The binder covers a stretch of β-sheet on the target, along with the adjoining loops and the acidic side of a helix. That target is a DUF4825 domain-containing protein from Priestia. The binder, a 70-residue minibinder, pairs a short strand with the edge of the sheet and lays its first helix across the face.

Target sequence: MKKIYASLTLCTLLTCLSGCAYAPHNNLSAERVSASSIQHTSSKHEASVEEITNKLPGHVYLKGIAFQDTQKPYYLAINYAAINNQHTFEKSWTSVKTKRILLHNATILLSAVQNADSVHFTINTTVPQTITITRKELTDFYGIDLRNYNDVKQVWKEKFEGQQEKIEEFYDAHPITEMQ

Starting binder: MPLDFRFRFRPDDFSEEDRLRYYLRMVPVVREIVREQLPDASEEERERVFERGLRQLAEDLERAYERRRR

The predicted pose of the binder on its target:
């Protein structure tokens, strides 16, 4: 039976790489989905963080999450990479879309993950891009600790939906960098 | 409590070949995280934490692969 499941997994590899359960209809431009699917969570469990991240824009490209919560400051690291087509991935992670998605996802994560002090993103474009967004930076930017919002999805909608210039203000102070 | 990492991966994405490719891709990412988290540590301490991080990565990748095969 295990060999049959491995064979099913191999068949699923072909199917899952093109349309697995993790990416039924969501992509980098699916901000509507992230806004509608995210609720506040007080869970500190890794599975809960993974569940949140899998509902956020860009989740089709989510490869892994690293947790450092043994020494403060506590740290989440989110890794995005191509599934099977680097060109398609690169087109999905344009500068404008990347900035919008990462600030949005940091906003949701630092609202929902109570004990995280920062979130790091790696975007595995041909020259990888990185940024670490801290709770302090977002607190200064929003004017309040995100954990204190009742409905952070509505706050994002009101402040930043359609407001690329306001999103750019964050990155003027906290630029995305290249790893190489 | 020493600085430690735990990794979680999408369970449906891994062949054995993909696991190695992802591990190698993550090596510089783990190094960058260690550099950011331990800016005041010695090179020797950062290298020890980095090596421990890579062991954690390898172990967690193996665990994710085993869950996928269930």
């Amino acid at each position: 039976m295990k060999k049959i499941y491995a064979s099913l997994t191999l068949c699923t590899l072909l199917t899952c790489l093109s349309g697995c359960a993790y990416a039924p209809h969501n992509n980098l431009s699916a901000e509507r989905v992230s806004a509608s699917s995210i609720q506040h969570t007080s869970s500190k469990h890794e599975a809960s963080v993974e569940e949140i991240t899998n509902k956020l824009p860009g989740h089709v490209y989510l490869k892994g999450i690293a947790f450092q919560d043994t020494q403060k400051p506590y740290y989440l690291a989110i890794n995005y990479a191509a599934i099977n087509n680097q060109h398609t991935f690169e087109k999905s992670w344009t500068s404008v879309k990347t900035k919008r998605i990462l600030l949005h996802n940091a906003t949701i994560l630092l609202s929902a993950v109570q004990n995280a002090d920062s979130v790091h993103f790696t975007i595995n474009t041909t020259v990888p891009q990185t940024i670490t967004i801290t709770r302090k930076e977002l607190t200064d930017f929003y004017g309040i600790d995100l954990r204190n919002y009742n409905d952070v999805k509505q706050v994002w909608k009101e402040k930043f939906e359609g407001q690329q210039e306001k999103i750019e203000e964050f990155y003027d102070a906290h630029p995305i960098t290249e790893m190489q | 409590m020493p600085l430690d990492f735990r990794f979680r991966f999408r369970p449906d994405d891994f062949s054995e070949e993909d696991r190695l490719r992802y591990y190698l891709r993550m090596v510089p990412v783990v190094r960058e995280i260690v550099r950011e988290q331990l800016p005041d540590a010695s090179e020797e301490e950062r290298e020890r934490v980095f090596e421990r991080g890579l062991r954690q990565l390898a172990e967690d990748l193996e665990r994710a692969y085993e869950r996928r095969r269930r």

Every structure and binding effect here is predicted, and none has been measured. Each mutant is compared with the parent sequence, the best design up to that point, and substitutions are always in the binder.

Q: What does R10P do, in the loop after the binder's strand?

A: Predicted affinity rises. Arg10 hydrogen-bonds to the target's Asn54 and the backbone of His59, whereas Pro10 rests against target Lys63. The pose shifts, bringing binder Ile33 onto target Ala77. Proline restricts the backbone, which may hold this loop in a useful shape. R10P joins the parent sequence.

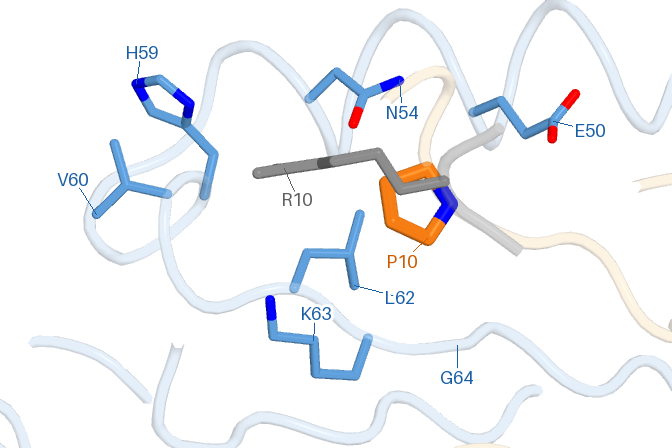
R10P, with the old side chain in gray, the new one in orange, and target residues including Asn54, His59 and Lys63 in blue. Each close-up shows one of several predicted models, with close polar atoms joined by dashes; only those that persist from model to model count as bonds in the text.

Q: How do D4T, F7Y and E36S fare together?

A: The mutant scores far below the parent sequence. The pose shifts, though Thr4 keeps the backbone hydrogen bond to target Thr70 and Tyr7 still meets target Ala66. On the helix, the short Ser36 loses Glu36's hydrogen bonds to target Tyr75 and Thr132, a plausible cause that this combination cannot isolate.

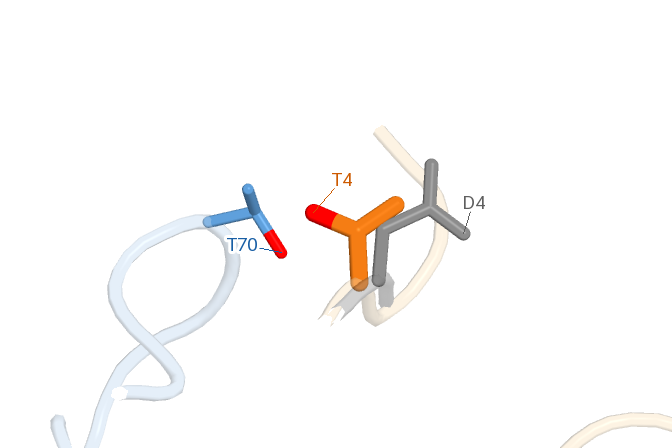
D4T beside target Thr70.

Q: What about I33V, on the first helix?

A: Computed binding goes down sharply. Ile33 lies against target Tyr75 and Ala77, and with valine the binder cannot be placed reliably. Only one methyl group is removed, which suggests that this patch needs isoleucine's reach.

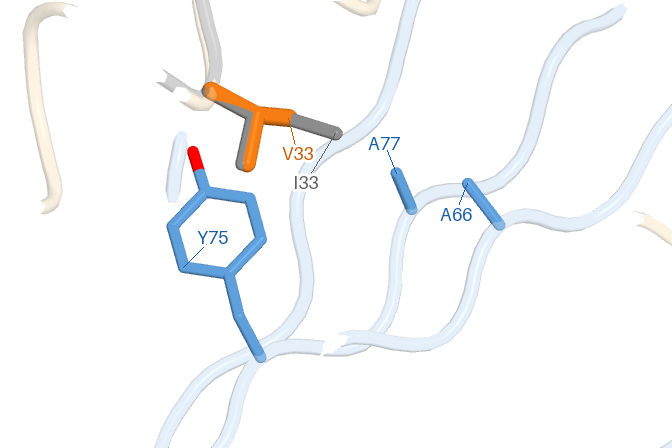
I33V near target Ala66, Tyr75 and Ala77.

Q: What follows from F5V, R8L and E36L?

A: Predicted affinity falls steeply, and the binder sits differently. Val5 gives up Phe5's contact with target Gln68. Leu8 touches target Ile65 and Ala66, but lacks Arg8's salt bridge to Glu46 and backbone pairing with Ile65. Leu36 trades hydrogen bonds for contact with target Thr132 and Thr134. Losing these polar anchors may be what moves the binder.

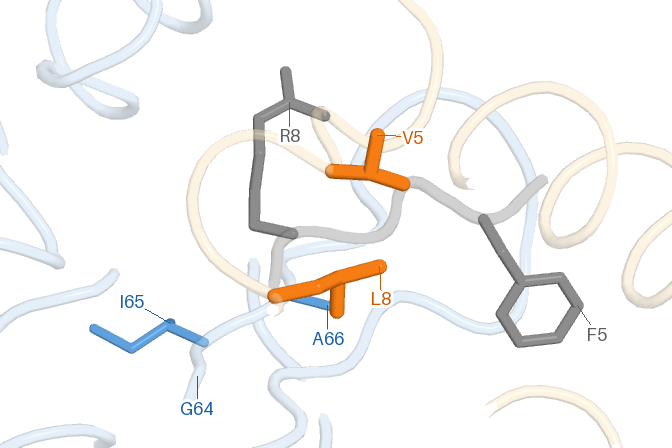
R8L and F5V with target Gly64, Ile65 and Ala66.

Q: How does L3T, near the binder's N-terminus, compare?

A: It scores far below the parent sequence. Leu3 leans on target Gln68, while the threonine mutant has no dependable pose. A shorter, more polar side chain probably covers that surface poorly.

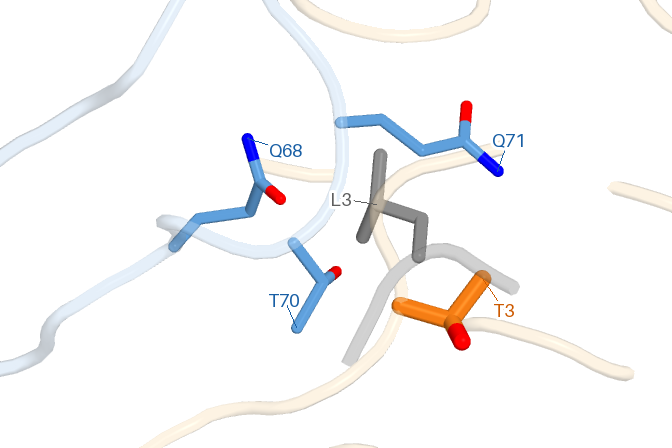
L3T alongside target Gln68, Thr70 and Gln71.

Q: What happens with F9N, M26Q and V29L?

A: Computed binding goes down a long way, and the binder's position becomes uncertain. In the parent sequence, Met26 contacts target Asn79, Val29 contacts target Thr122, and loop residue Phe9 only grazes the target. Two hydrophobic side chains turn polar and another grows, so the blame cannot be assigned.

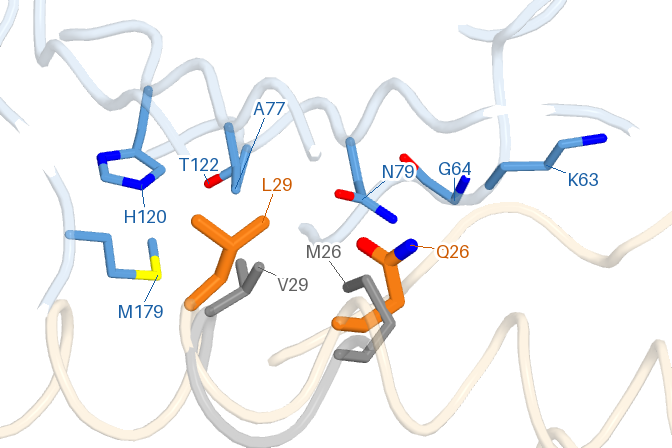
V29L and M26Q near target Asn79, Thr122 and Met179.

Q: And P2T with I33F and E36V?

A: Predicted affinity falls. In a different pose, Phe33 leaves target Tyr75 and spreads over the sheet, reaching Ala66, Asn79 and His120. Val36 also leaves Tyr75 for His120, and Thr2 loses the backbone hydrogen bond to target Thr70. Wider contact at one position need not improve the whole design.

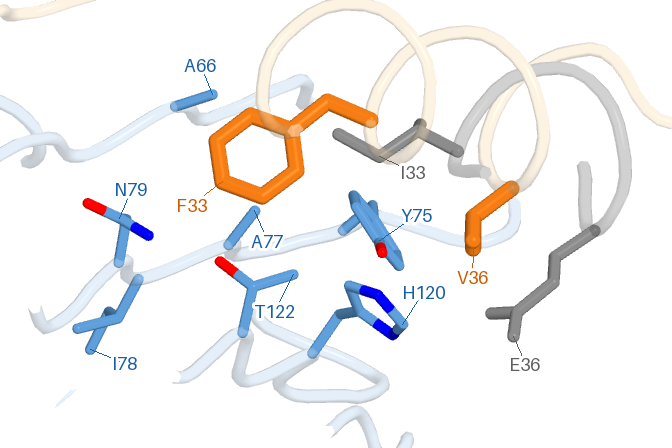
I33F and E36V with target Tyr75, Ala77, Asn79 and His120.

Q: Where do P2I, E32K and Q37E land?

A: They score far below the parent sequence, with no trustworthy pose. Beforehand, Pro2 bonds through its backbone to target Thr70, Glu32 lies against target His120 and Met179, and Gln37 hydrogen-bonds to target Gln68 and the Pro73 backbone. Reversing one charge on the helix and adding another may disturb those contacts.

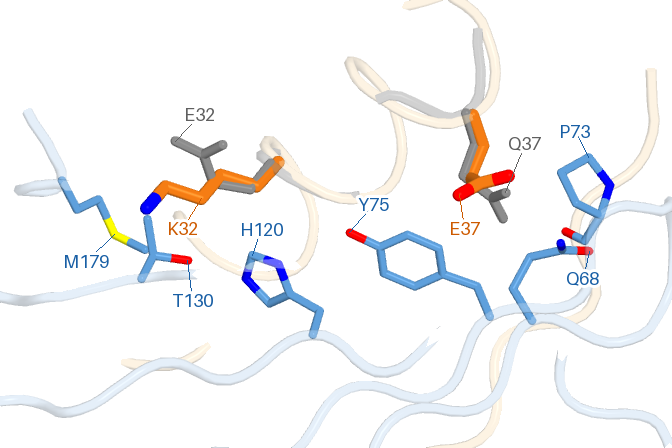
Q37E and E32K among target Gln68, Pro73, Tyr75, His120 and Met179.

Q: What is the effect of L3D, F7Y and R8K?

A: Predicted affinity falls heavily, and no clear binding arrangement emerges. Leu3, Phe7 and Arg8 ordinarily meet the target's Gln68, Ala66 and Glu46, respectively. Lysine keeps arginine's charge but lacks its broad hydrogen-bonding group, and aspartate makes position 3 short and polar, as threonine does. Either could contribute.

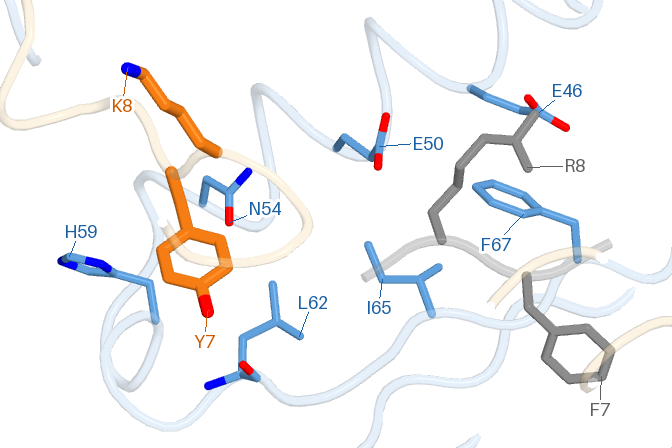
F7Y and R8K near target Glu46, Glu50, Ile65 and Phe67.

Q: What do D4E, F9Q and V29I bring?

A: Computed binding goes down greatly. Asp4's backbone bond to target Thr70 and Val29's contact with target Thr122 cannot be followed into the mutant, whose placement is unreliable. D4E and V29I are chemically mild, which casts suspicion on losing Phe9 without proving it.

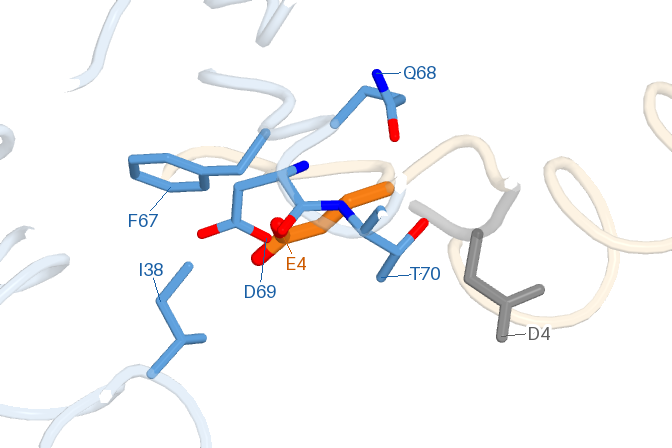
D4E beside target Gln68, Asp69 and Thr70.

Q: How about R8K paired with F9A?

A: The pair scores far below the parent sequence and leaves the pose unresolved. Arg8 normally forms a salt bridge with target Glu46 and lies along Glu50 and Phe67. Phe9 hardly reaches the target, so any role it has may lie in supporting the binder's own fold. The two effects cannot be separated here.

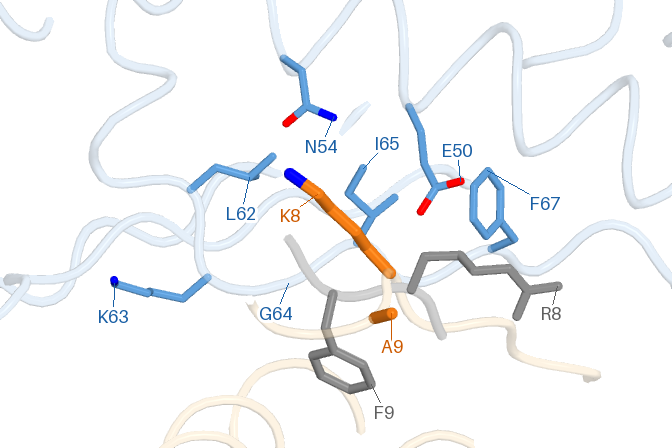
R8K and F9A with target Glu50, Lys63, Gly64 and Phe67.

Q: What comes of L24R, R25Q and R63E, all in the binder's helices?

A: Computed binding goes up. Arg25 contacts target Ala81 and bonds to the Ala82 backbone, whereas Gln25 merely brushes that area. Binder positions 24 and 63 make no lasting target contact before or after. Elsewhere, Arg8 gains a salt bridge to target Glu50, but contacts at the substituted positions do not explain the gain. All three substitutions are carried forward.

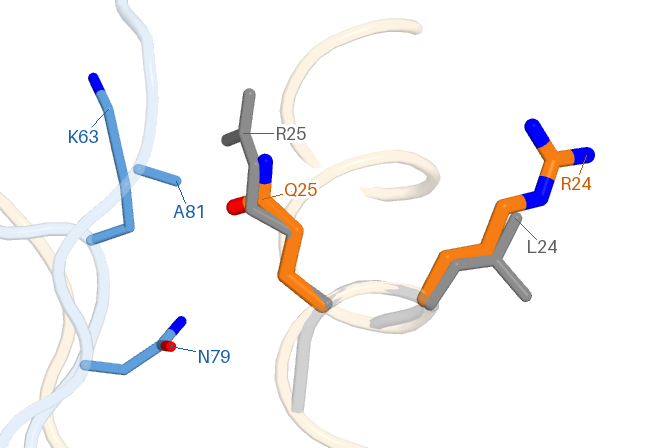
R25Q and L24R with target Lys63, Asn79 and Ala81.

Q: How do P10V, E32M and I33V perform?

A: Predicted affinity falls sharply. Val10 adds a backbone hydrogen bond to target Lys63, Met32 stays on target His120, and Val33 touches target Tyr75. However, the pose shifts, and binder Met1, Arg8 and Gln37 lose contacts with target Gln71, Glu46 and Gln68, respectively. I33V, costly on its own, is a likely contributor.

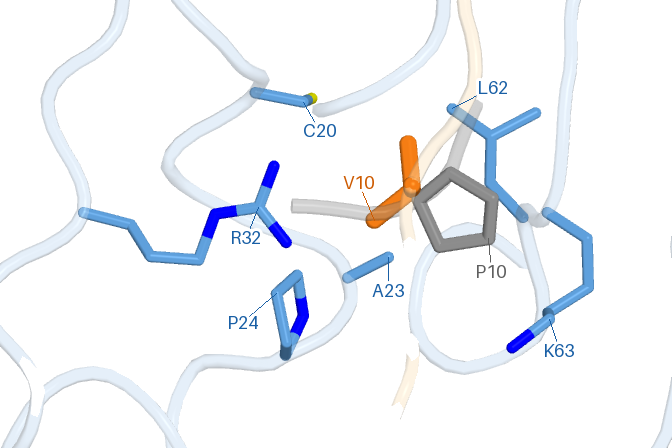
P10V near target Leu62 and Lys63.

Q: What do D4G and Q37M do together?

A: The mutant scores above the parent sequence. Gly4 retains the bond to target Thr70, which needs only a backbone. Met37 gives up glutamine's hydrogen bonds and settles among target Gln68, Gln71, Pro73 and Tyr75. A flexible, nonpolar side chain plausibly suits the proline and tyrosine rings, although glycine may share the credit. Both substitutions are kept.

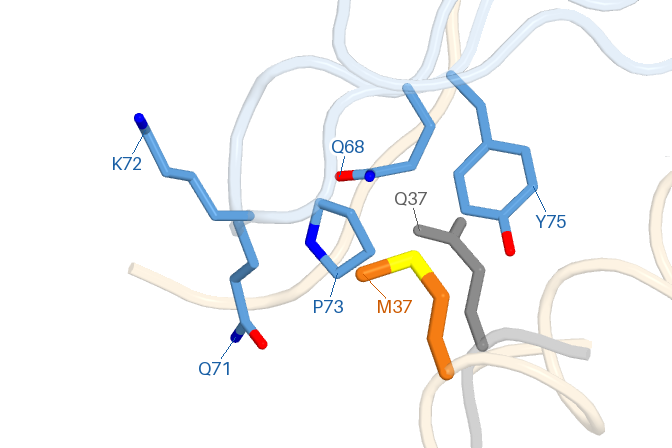
Q37M among target Gln68, Gln71, Pro73 and Tyr75.

Q: And P2N, L3T and D12N?

A: Computed binding goes down steeply. Asn2 loses the backbone bond to target Thr70, and Thr3 only skims target Gln68 and Gln71, where Leu3 fits closely. Binder Met1 also lets go of Gln71, while position 12 has no stable target contact either way. The N-terminal loop seems to loosen, consistent with the cost of L3T alone.

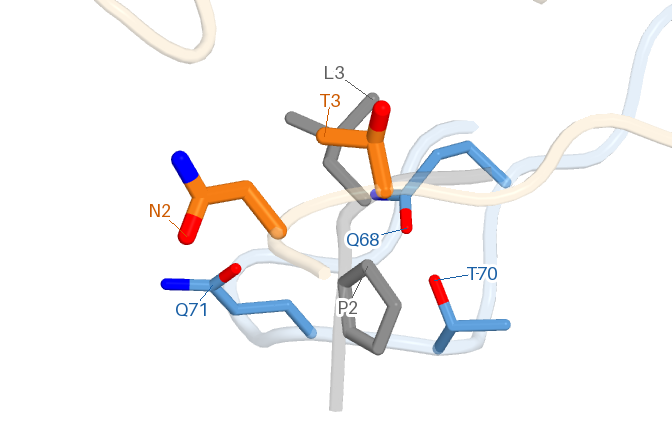
L3T and P2N beside target Gln68, Thr70 and Gln71.

Q: What results from P10L, Q25R and I33V?

A: Predicted affinity falls, and the binder adopts another pose. Pro10, by now nestled against target Glu50, Leu62, Gly64 and Ile65, becomes a leucine that meets Val60. Arg25 hydrogen-bonds to target Gln86 and the Asn124 backbone in place of Asn79, and position 33 moves from target Tyr75 to Ala77. Reversing R25Q is therefore not tested cleanly.

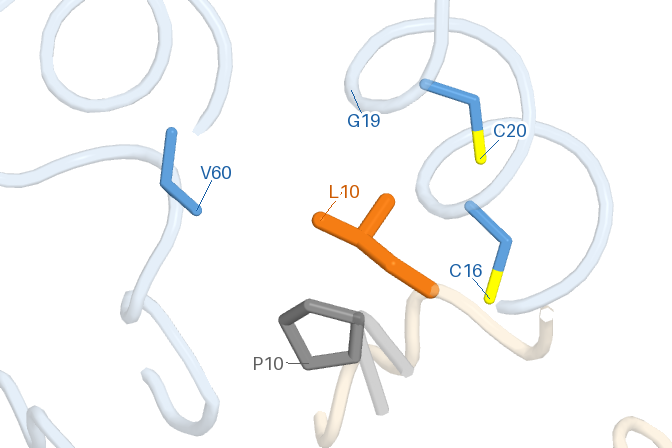
P10L with target Cys16, Gly19, Cys20 and Val60.

Q: What does P11S do, in the loop after the strand?

A: Computed binding stays about level. Pro11 rests on target Lys63, and Ser11 only brushes Lys63 and Leu62, so this contact seems to matter little. The parent sequence is retained.

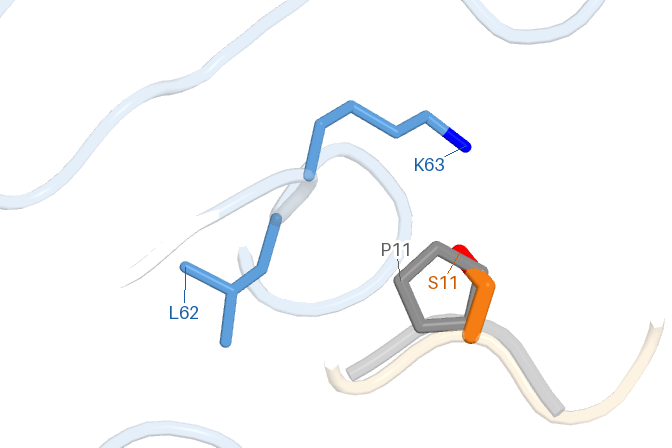
P11S next to target Leu62 and Lys63.

The best design overall carries D4G, R10P, L24R, R25Q, Q37M and R63E. Its predicted affinity is far above that of the starting binder, and its interface is modelled with confidence.

Final binder: MPLGFRFRFPPDDFSEEDRLRYYRQMVPVVREIVREMLPDASEEERERVFERGLRQLAEDLEEAYERRRR

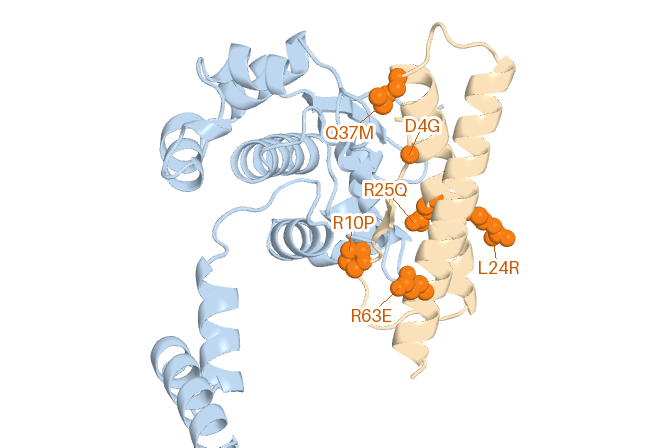
The whole final complex, with the target in pale blue, the binder in pale orange, and side chains that differ from the start as orange spheres.

What, then, does this target want from a binder? At the N-terminus, the predictions favor a loop whose backbone bonds to target Thr70 and Gln71, with leucine at position 3 against target Gln68; position 4 needs no side chain. They favor a strand paired with target Ile65 and Phe67, with Arg8 reaching the target's Glu46 and Glu50, followed by proline at position 10. Along the helix, the favored arrangement surrounds target Tyr75 with isoleucine at 33, a hydrogen-bonding glutamate at 36 and a flexible, nonpolar methionine at 37.

The clearest substitutions to avoid are L3T and I33V, each of which sharply lowers predicted affinity alone. The predictions also favor keeping Arg8, Phe9 and Glu36: every mutant that replaces one scores below its parent sequence, although that evidence, like the case for Met37, comes only from combined substitutions.